Designing a minibinder against a putative pre-16S rRNA nuclease

A lysine set among valines is the most distinctive residue of this site, a positive charge on an otherwise largely nonpolar stretch of helix. It belongs to the target, a putative pre-16S rRNA nuclease from Actinomycetota.

Target sequence: MRCLGLDLGAKRIGVALCDPDERVATPLQVVNRSKTKHDDYVAIRRVVEEYEAQAVVVGLPLNMSGKATAAAQSAMAEAEQLRSVLSVISVPVYVHDERLTTVSADRSLMEMQMKADARRRVVDKVAAAVMLQGFIDHRRNTSDRT

The starting design is a helical minibinder of 86 residues: NERIKRKLKEAIEKLDEDDLEEAERLIEEIIREIEEADSPFFKSLARYLRVNLRRFRRKGRRAGKDDLMEALQGALFYMEAREKAQ

Folding the sequences together gives this model.
Amino acid sequence: MRCLGLDLGAKRIGVALCDPDERVATPLQVVNRSKTKHDDYVAIRRVVEEYEAQAVVVGLPLNMSGKATAAAQSAMAEAEQLRSVLSVISVPVYVHDERLTTVSADRSLMEMQMKADARRRVVDKVAAAVMLQGFIDHRRNTSDRT
Amino acid sequence: NERIKRKLKEAIEKLDEDDLEEAERLIEEIIREIEEADSPFFKSLARYLRVNLRRFRRKGRRAGKDDLMEALQGALFYMEAREKAQ
Repeated sequence: MRCLGLDLGAKRIGVALCDPDERVATPLQVVNRSKTKHDDYVAIRRVVEEYEAQAVVVGLPLNMSGKATAAAQSAMAEAEQLRSVLSVISVPVYVHDERLTTVSADRSLMEMQMKADARRRVVDKVAAAVMLQGFIDHRRNTSDRT
Repeated sequence: NERIKRKLKEAIEKLDEDDLEEAERLIEEIIREIEEADSPFFKSLARYLRVNLRRFRRKGRRAGKDDLMEALQGALFYMEAREKAQ
């Protein structure tokens, strides 16, 4: 399934895409937050249509005990609203537990002499890719008869 | 992999110097090299670079420079992040 992965941030939404065979996720783009969350979801629907994604995956920032933090509750609420917006094109929304997924700027990214906002956008879309990679890896492992 | 990262850095330098034709040529060269690799990761990276190069050409070369720069830096960072994860 060609999946679009979303890292729902306060100011930006990181976006990643995987291949139809669910082998590799890659960073795709960033969607800047609009004045309304509905406009954010319409922008995401346009990305889904452009890349012919068959599903969307939203990362949930749960704590290590699996309890929903305020950020995780917000992400779940947004996933439900996004599901309503994407229902018009029949694209399902999945959620993925990203407790073991961590992406942060490191020394190599700082050495590229990036502007701070560009660095944050790069981190956001790579975080979406790492999350989406975790999702498709999990699906492949649970689909194996081994 | 070190060769591909070095070519990405070279393309970033040419783009920063406003040598847009040479930057595009280097990106096309990178794409050709990595899509010929028998690697699902490199094939996906090639698609990512192609999408961003196409978007750059559509947006107009001057207006799209910063977005293309970010895409190249993102590719380099993702290669390094993936290597650390393995």

All structures here are computed rather than measured, so every effect on binding is a prediction. Each mutant is made from the current lead, the best design so far, and compared with it. Mutations are always in the binder.

1. What consequence does G74->A have for binding to the target? G74 lies in helix 4 of the starting design, which has no reliable modeled placement on the target and so no contacts to describe. Prediction: binding becomes stronger. The binder now settles into a defined position, with A74 against target V122 and K125. The added methyl group probably supplies a little nonpolar packing, and alanine also favors a helix more than glycine does. This mutant becomes the current lead.

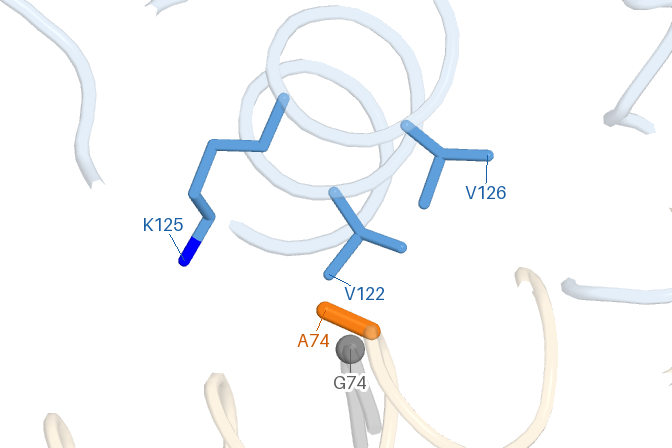
G74->A beside target V122, K125 and V126, with the old residue in gray, the new side chain in orange and target residues in blue. The close-ups each come from a single predicted structure, whose polar contacts are dashed; only those that persist from model to model count as bonds in the text.

2. Is E70->F harmful or helpful to the complex? E70, in helix 4, lies against target R121 and K125 and forms salt bridges with both. Prediction: very harmful. The mutant has no dependable placement on the target. Phenylalanine cannot pair with these positive charges as a carboxylate does, which likely explains the loss. E70 stays.

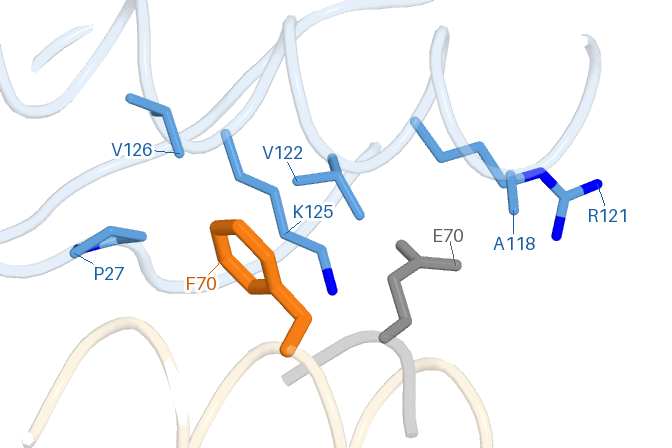
E70->F with nearby target residues, including A118, R121, V122 and K125.

3. Would one anticipate the Y78->I mutant to bind less well than the current lead? Y78, in helix 4, hydrogen-bonds to the backbone of target A25 and nestles among A25, T26, P27, V126, A129 and V130. Prediction: yes, much weaker binding is anticipated. No convincing bound arrangement remains. Isoleucine is nonpolar, but it has no hydroxyl for the backbone bond and probably lacks the reach to fill this pocket. Y78 is kept.

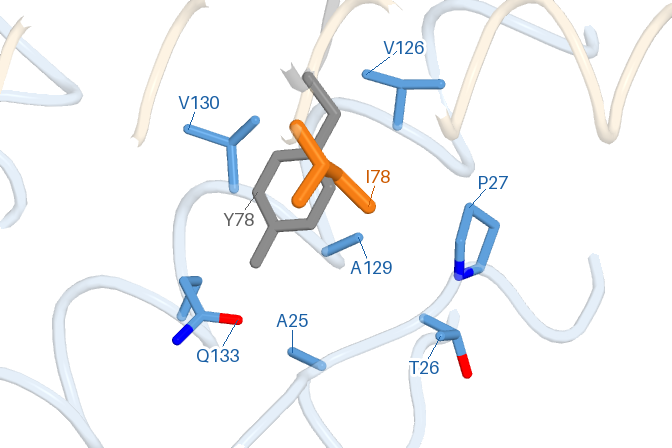
Y78->I amid target residues including A25, P27, V126, A129 and V130.

4. What is the impact of F77->W + R82->K on binding strength? Both sit in helix 4, where F77 contacts target V103, L109, V122, V123 and V126, and R82 hydrogen-bonds to target Q133. Prediction: binding strength falls sharply. The binder can no longer be placed with confidence. Tryptophan may be too bulky for the pocket, or lysine may be a poor substitute in the bond to Q133, but this mutant cannot separate the two. Neither mutation is kept.

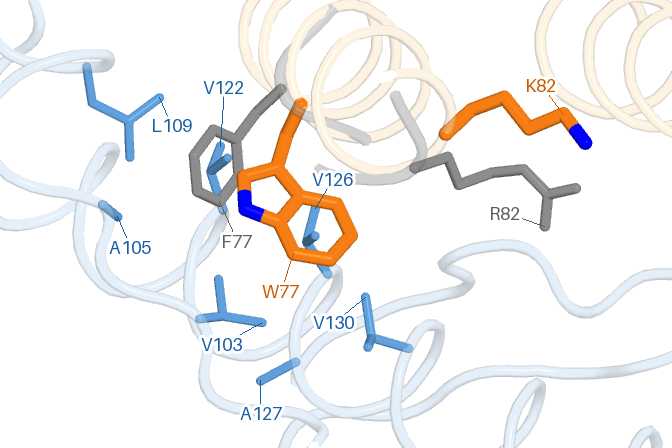
F77->W + R82->K laid onto the earlier design's pose, with target residues including V103, L109, V122 and V126.

5. What consequence does P40->H have for binding? P40, in helix 3, rests against target R23. Prediction: binding becomes stronger. H40 keeps that contact and adds a hydrogen bond to R23, which the proline side chain cannot make. The new bond plausibly outweighs the packing lost elsewhere, between binder Y48 and target P27 and between binder Y78 and target T26. H40 is carried forward.

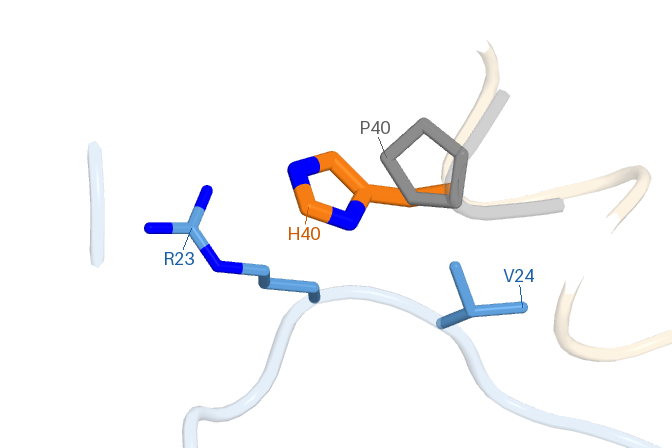
P40->H next to target R23 and V24.

6. Is F77->M harmful or helpful to the complex? The F77 ring projects from helix 4 among target V103, L109, V122, V123 and V126. Prediction: very harmful. M77 reaches most of these but misses V103. Binder Q73 also loses target M112, and binder A74 loses target V122. A slim, flexible chain seems to fill this pocket less well than a flat ring, even though both are nonpolar. F77 stays.

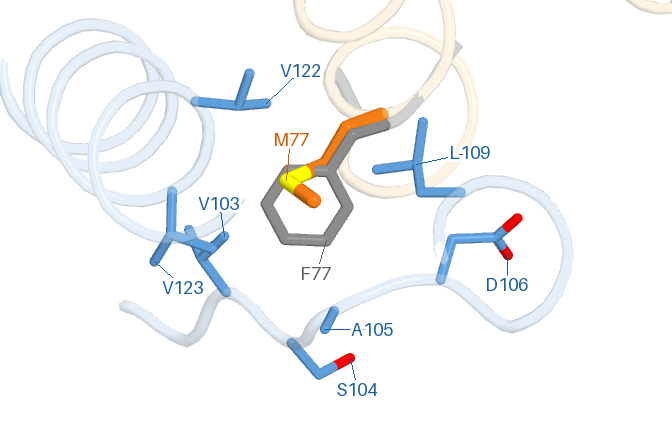
F77->M with target residues including V103, L109, V122 and V123.

7. Would one anticipate the R82->Q mutant to bind less well than the current lead? R82, near the end of helix 4, hydrogen-bonds to target Q133. Prediction: yes, far weaker binding is anticipated. Q82 only grazes Q133, and renewed contact between binder Y78 and target T26 does not make up the difference. The bond probably depends on arginine's length and its guanidinium group. The current lead is unchanged.

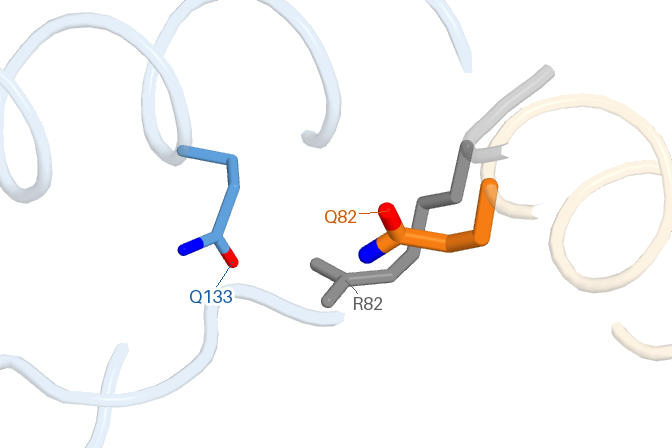
R82->Q beside target Q133.

8. How does Q73->R affect binding strength? Q73, in helix 4, leans on target M112 and M114. Prediction: binding strength is essentially unaffected. R73 touches both methionines and adds hydrogen bonds to the backbone of target M112 and Q113. These may only repay the cost of ordering a long side chain and stripping water from it. The mutation is not adopted.

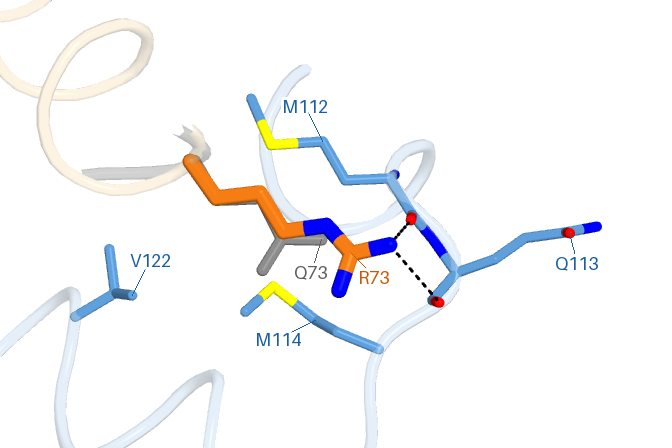
Q73->R with target M112, Q113, M114 and V122.

9. What consequence does E70->V have for binding? E70 is the helix 4 residue that forms salt bridges with target R121 and K125. Prediction: binding becomes much weaker. As with phenylalanine, the binder finds no reliable position. A small and a large nonpolar residue fare alike, which points to the missing negative charge more than to size. E70 is retained.

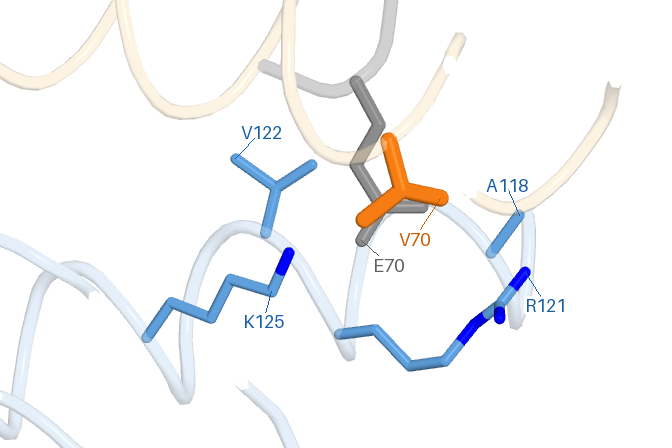
E70->V near target A118, R121, V122 and K125.

10. Is S44->A harmful or helpful to the complex? S44, in helix 3, touches target V24. Prediction: helpful. A44 sits against the same valine, and binder Y78 regains contact with target T26. A methyl group is likely a better neighbor for valine than a hydroxyl is, and alanine may also steady the helix. This mutant becomes the current lead.

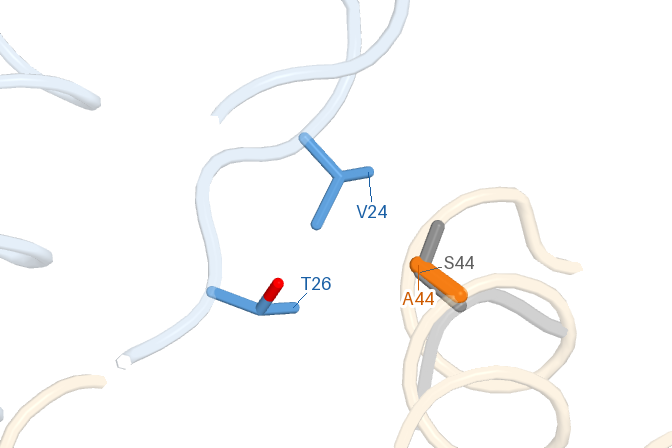
S44->A beside target V24 and T26.

11. Would one anticipate the Y78->R mutant to bind less well than the current lead? From helix 4, Y78 bonds to the backbone of target A25 and fits among A25, T26, P27, V126, A129 and V130. Prediction: yes, much weaker binding is anticipated. R78 keeps the backbone bond and adds one to target Q133, but of the packing only P27 remains. Binder Q73, F77 and R82 also lose their links to target M112, V103 and Q133, respectively. Hydrogen bonding alone apparently cannot replace a ring in this nonpolar pocket. Y78 stays.

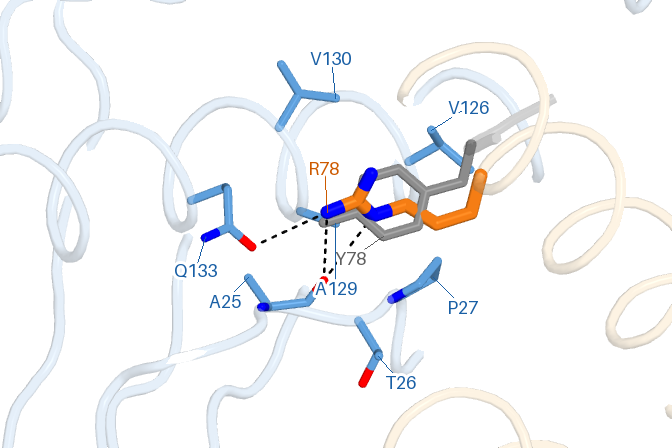
Y78->R with target residues including A25, P27, V126, V130 and Q133.

12. What is the impact of F77->Y on binding strength? F77, in helix 4, is surrounded by target V103, L109, V122, V123 and V126. Prediction: binding strength is about the same. Y77 preserves these contacts, touches target A105 and hydrogen-bonds to the backbone of target S104. Together with the methionine result, this suggests that the six-membered ring matters most, while the hydroxyl's bond roughly offsets the cost of burying it. The current lead keeps F77.

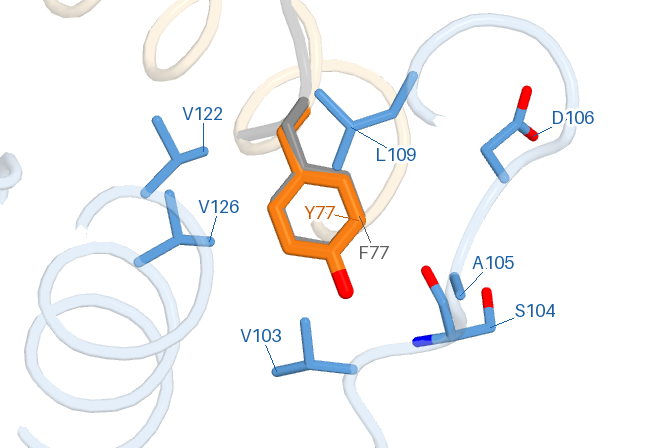
F77->Y among target residues including V103, S104, A105, L109 and V122.

13. What consequence does A81->K have for binding? A81, in helix 4, makes only glancing contact with target V126 and V130. Prediction: little or none. K81 forms a salt bridge with target D106. Such a pair may add little when it is exposed to water and must restrain a flexible lysine. The mutation is set aside.

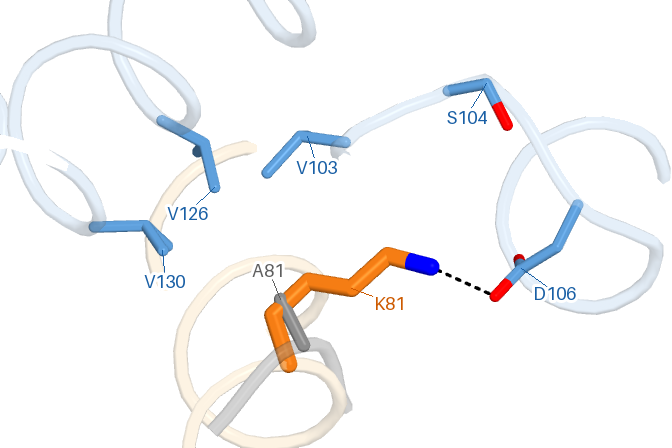
A81->K with target residues including D106, V126 and V130.

14. Is A74->G harmful or helpful to the complex? A74, in helix 4, presses against target V122 in the current lead. Prediction: very harmful. G74 merely brushes target V122 and V126. Elsewhere, binder Y78 parts from target V130, binder R82 loses its bond to target Q133, and binder K84 loses a salt bridge with target D106. In agreement with mutant 1, the methyl group seems to seat or stiffen helix 4 as a whole. A74 stays.

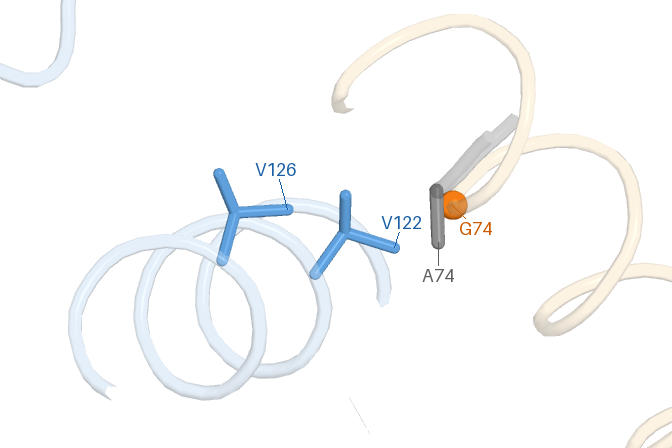
A74->G beside target V122 and V126.

15. Would one anticipate the Q73->A + E80->K mutant to bind less well than the current lead? In helix 4, Q73 contacts target M112 and M114, and E80 contacts target S108. Prediction: no, better binding is anticipated. A73 keeps M114, K80 hydrogen-bonds to S108, and binder I12 now meets M112, although the salt bridge from binder K84 to target D106 is lost. Alanine may leave room for a closer fit, and lysine may suit the neighborhood of acidic D106, but neither mutation can be credited alone. Both are carried forward.

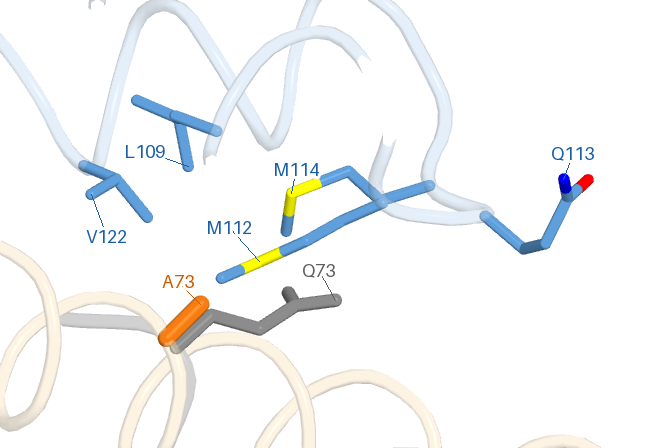
Q73->A with target L109, M112, Q113, M114 and V122.

16. How does L45->N affect binding strength? L45, in helix 3, has no persistent contact with the target. Prediction: binding strength decreases greatly. N45 makes no lasting contact either, and binder F77 loses its packing against target S104. The contacts hardly explain so large an effect. Leucine may support the binder's own core, where a polar residue with little helix preference would fit poorly. L45 is kept.

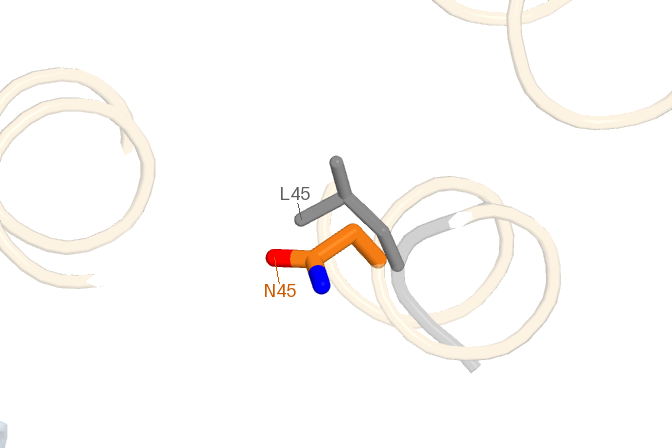
L45->N, with no target residue close enough to draw.

17. What consequence does E36->N + L45->N have for binding? E36 lies in a binder loop and L45 in helix 3, and neither consistently touches the target. Prediction: binding becomes weaker. Neither asparagine gains a stable contact, so the interface offers no explanation. The loss is smaller than with L45->N alone, so E36->N may partly compensate within the binder. Neither mutation is adopted.

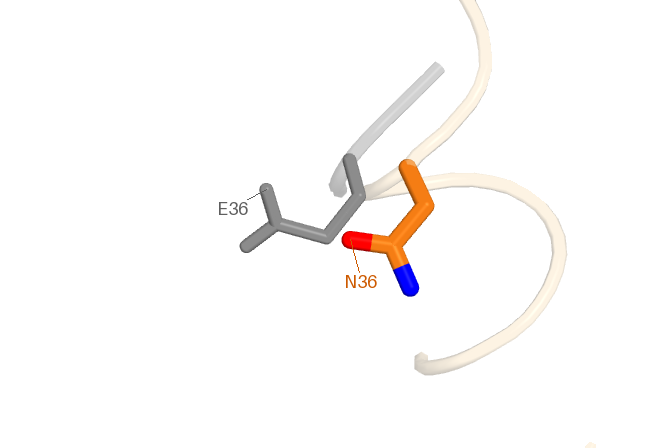
E36->N, with no target residue near enough to show.

18. Is K9->R harmful or helpful to the complex? K9, in helix 1, makes no sustained contact with the target. Prediction: neither; it is roughly neutral. R9 also stays out of the interface, and exchanging one positive side chain for another there probably changes little. K9 stays.

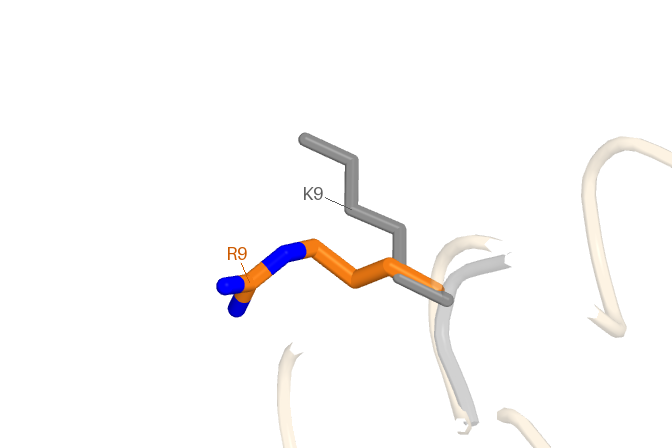
K9->R, with no target residue close enough to appear.

The best design overall is mutant 15, which carries P40->H + S44->A + Q73->A + G74->A + E80->K relative to the start. It is predicted to bind far better than the starting design, and its interface is modeled with confidence.

Final sequence: NERIKRKLKEAIEKLDEDDLEEAERLIEEIIREIEEADSHFFKALARYLRVNLRRFRRKGRRAGKDDLMEALAAALFYMKAREKAQ

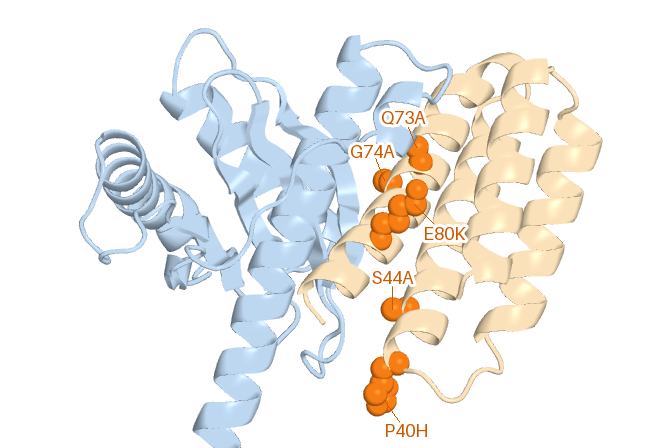
The whole final complex, with the target in pale blue, the binder in pale orange and side chains that differ from the start as orange spheres.

The predictions favor an interface carried by binder helix 4. Position 70 calls for glutamate to pair with target R121 and K125, and position 74 for alanine against target V122 and K125. Position 77 suits phenylalanine or tyrosine in the pocket lined by target V103, L109, V122, V123 and V126. Tyrosine at 78 combines nonpolar packing with a bond to the backbone of target A25, and arginine at 82 reaches target Q133. Around this center, the models favor binder H40 at target R23, binder A44 at target V24, and binder A73 and K80 together, facing target M114 and S108.

The predictions argue against nonpolar residues at binder position 70, glycine at 74, loss of the ring at 77 or 78, and glutamine at 82. They also disfavor asparagine at 45, even though it lies outside the interface. Extra polar contacts from binder R73, Y77 or K81 are tolerated, but bring no clear gain in predicted binding.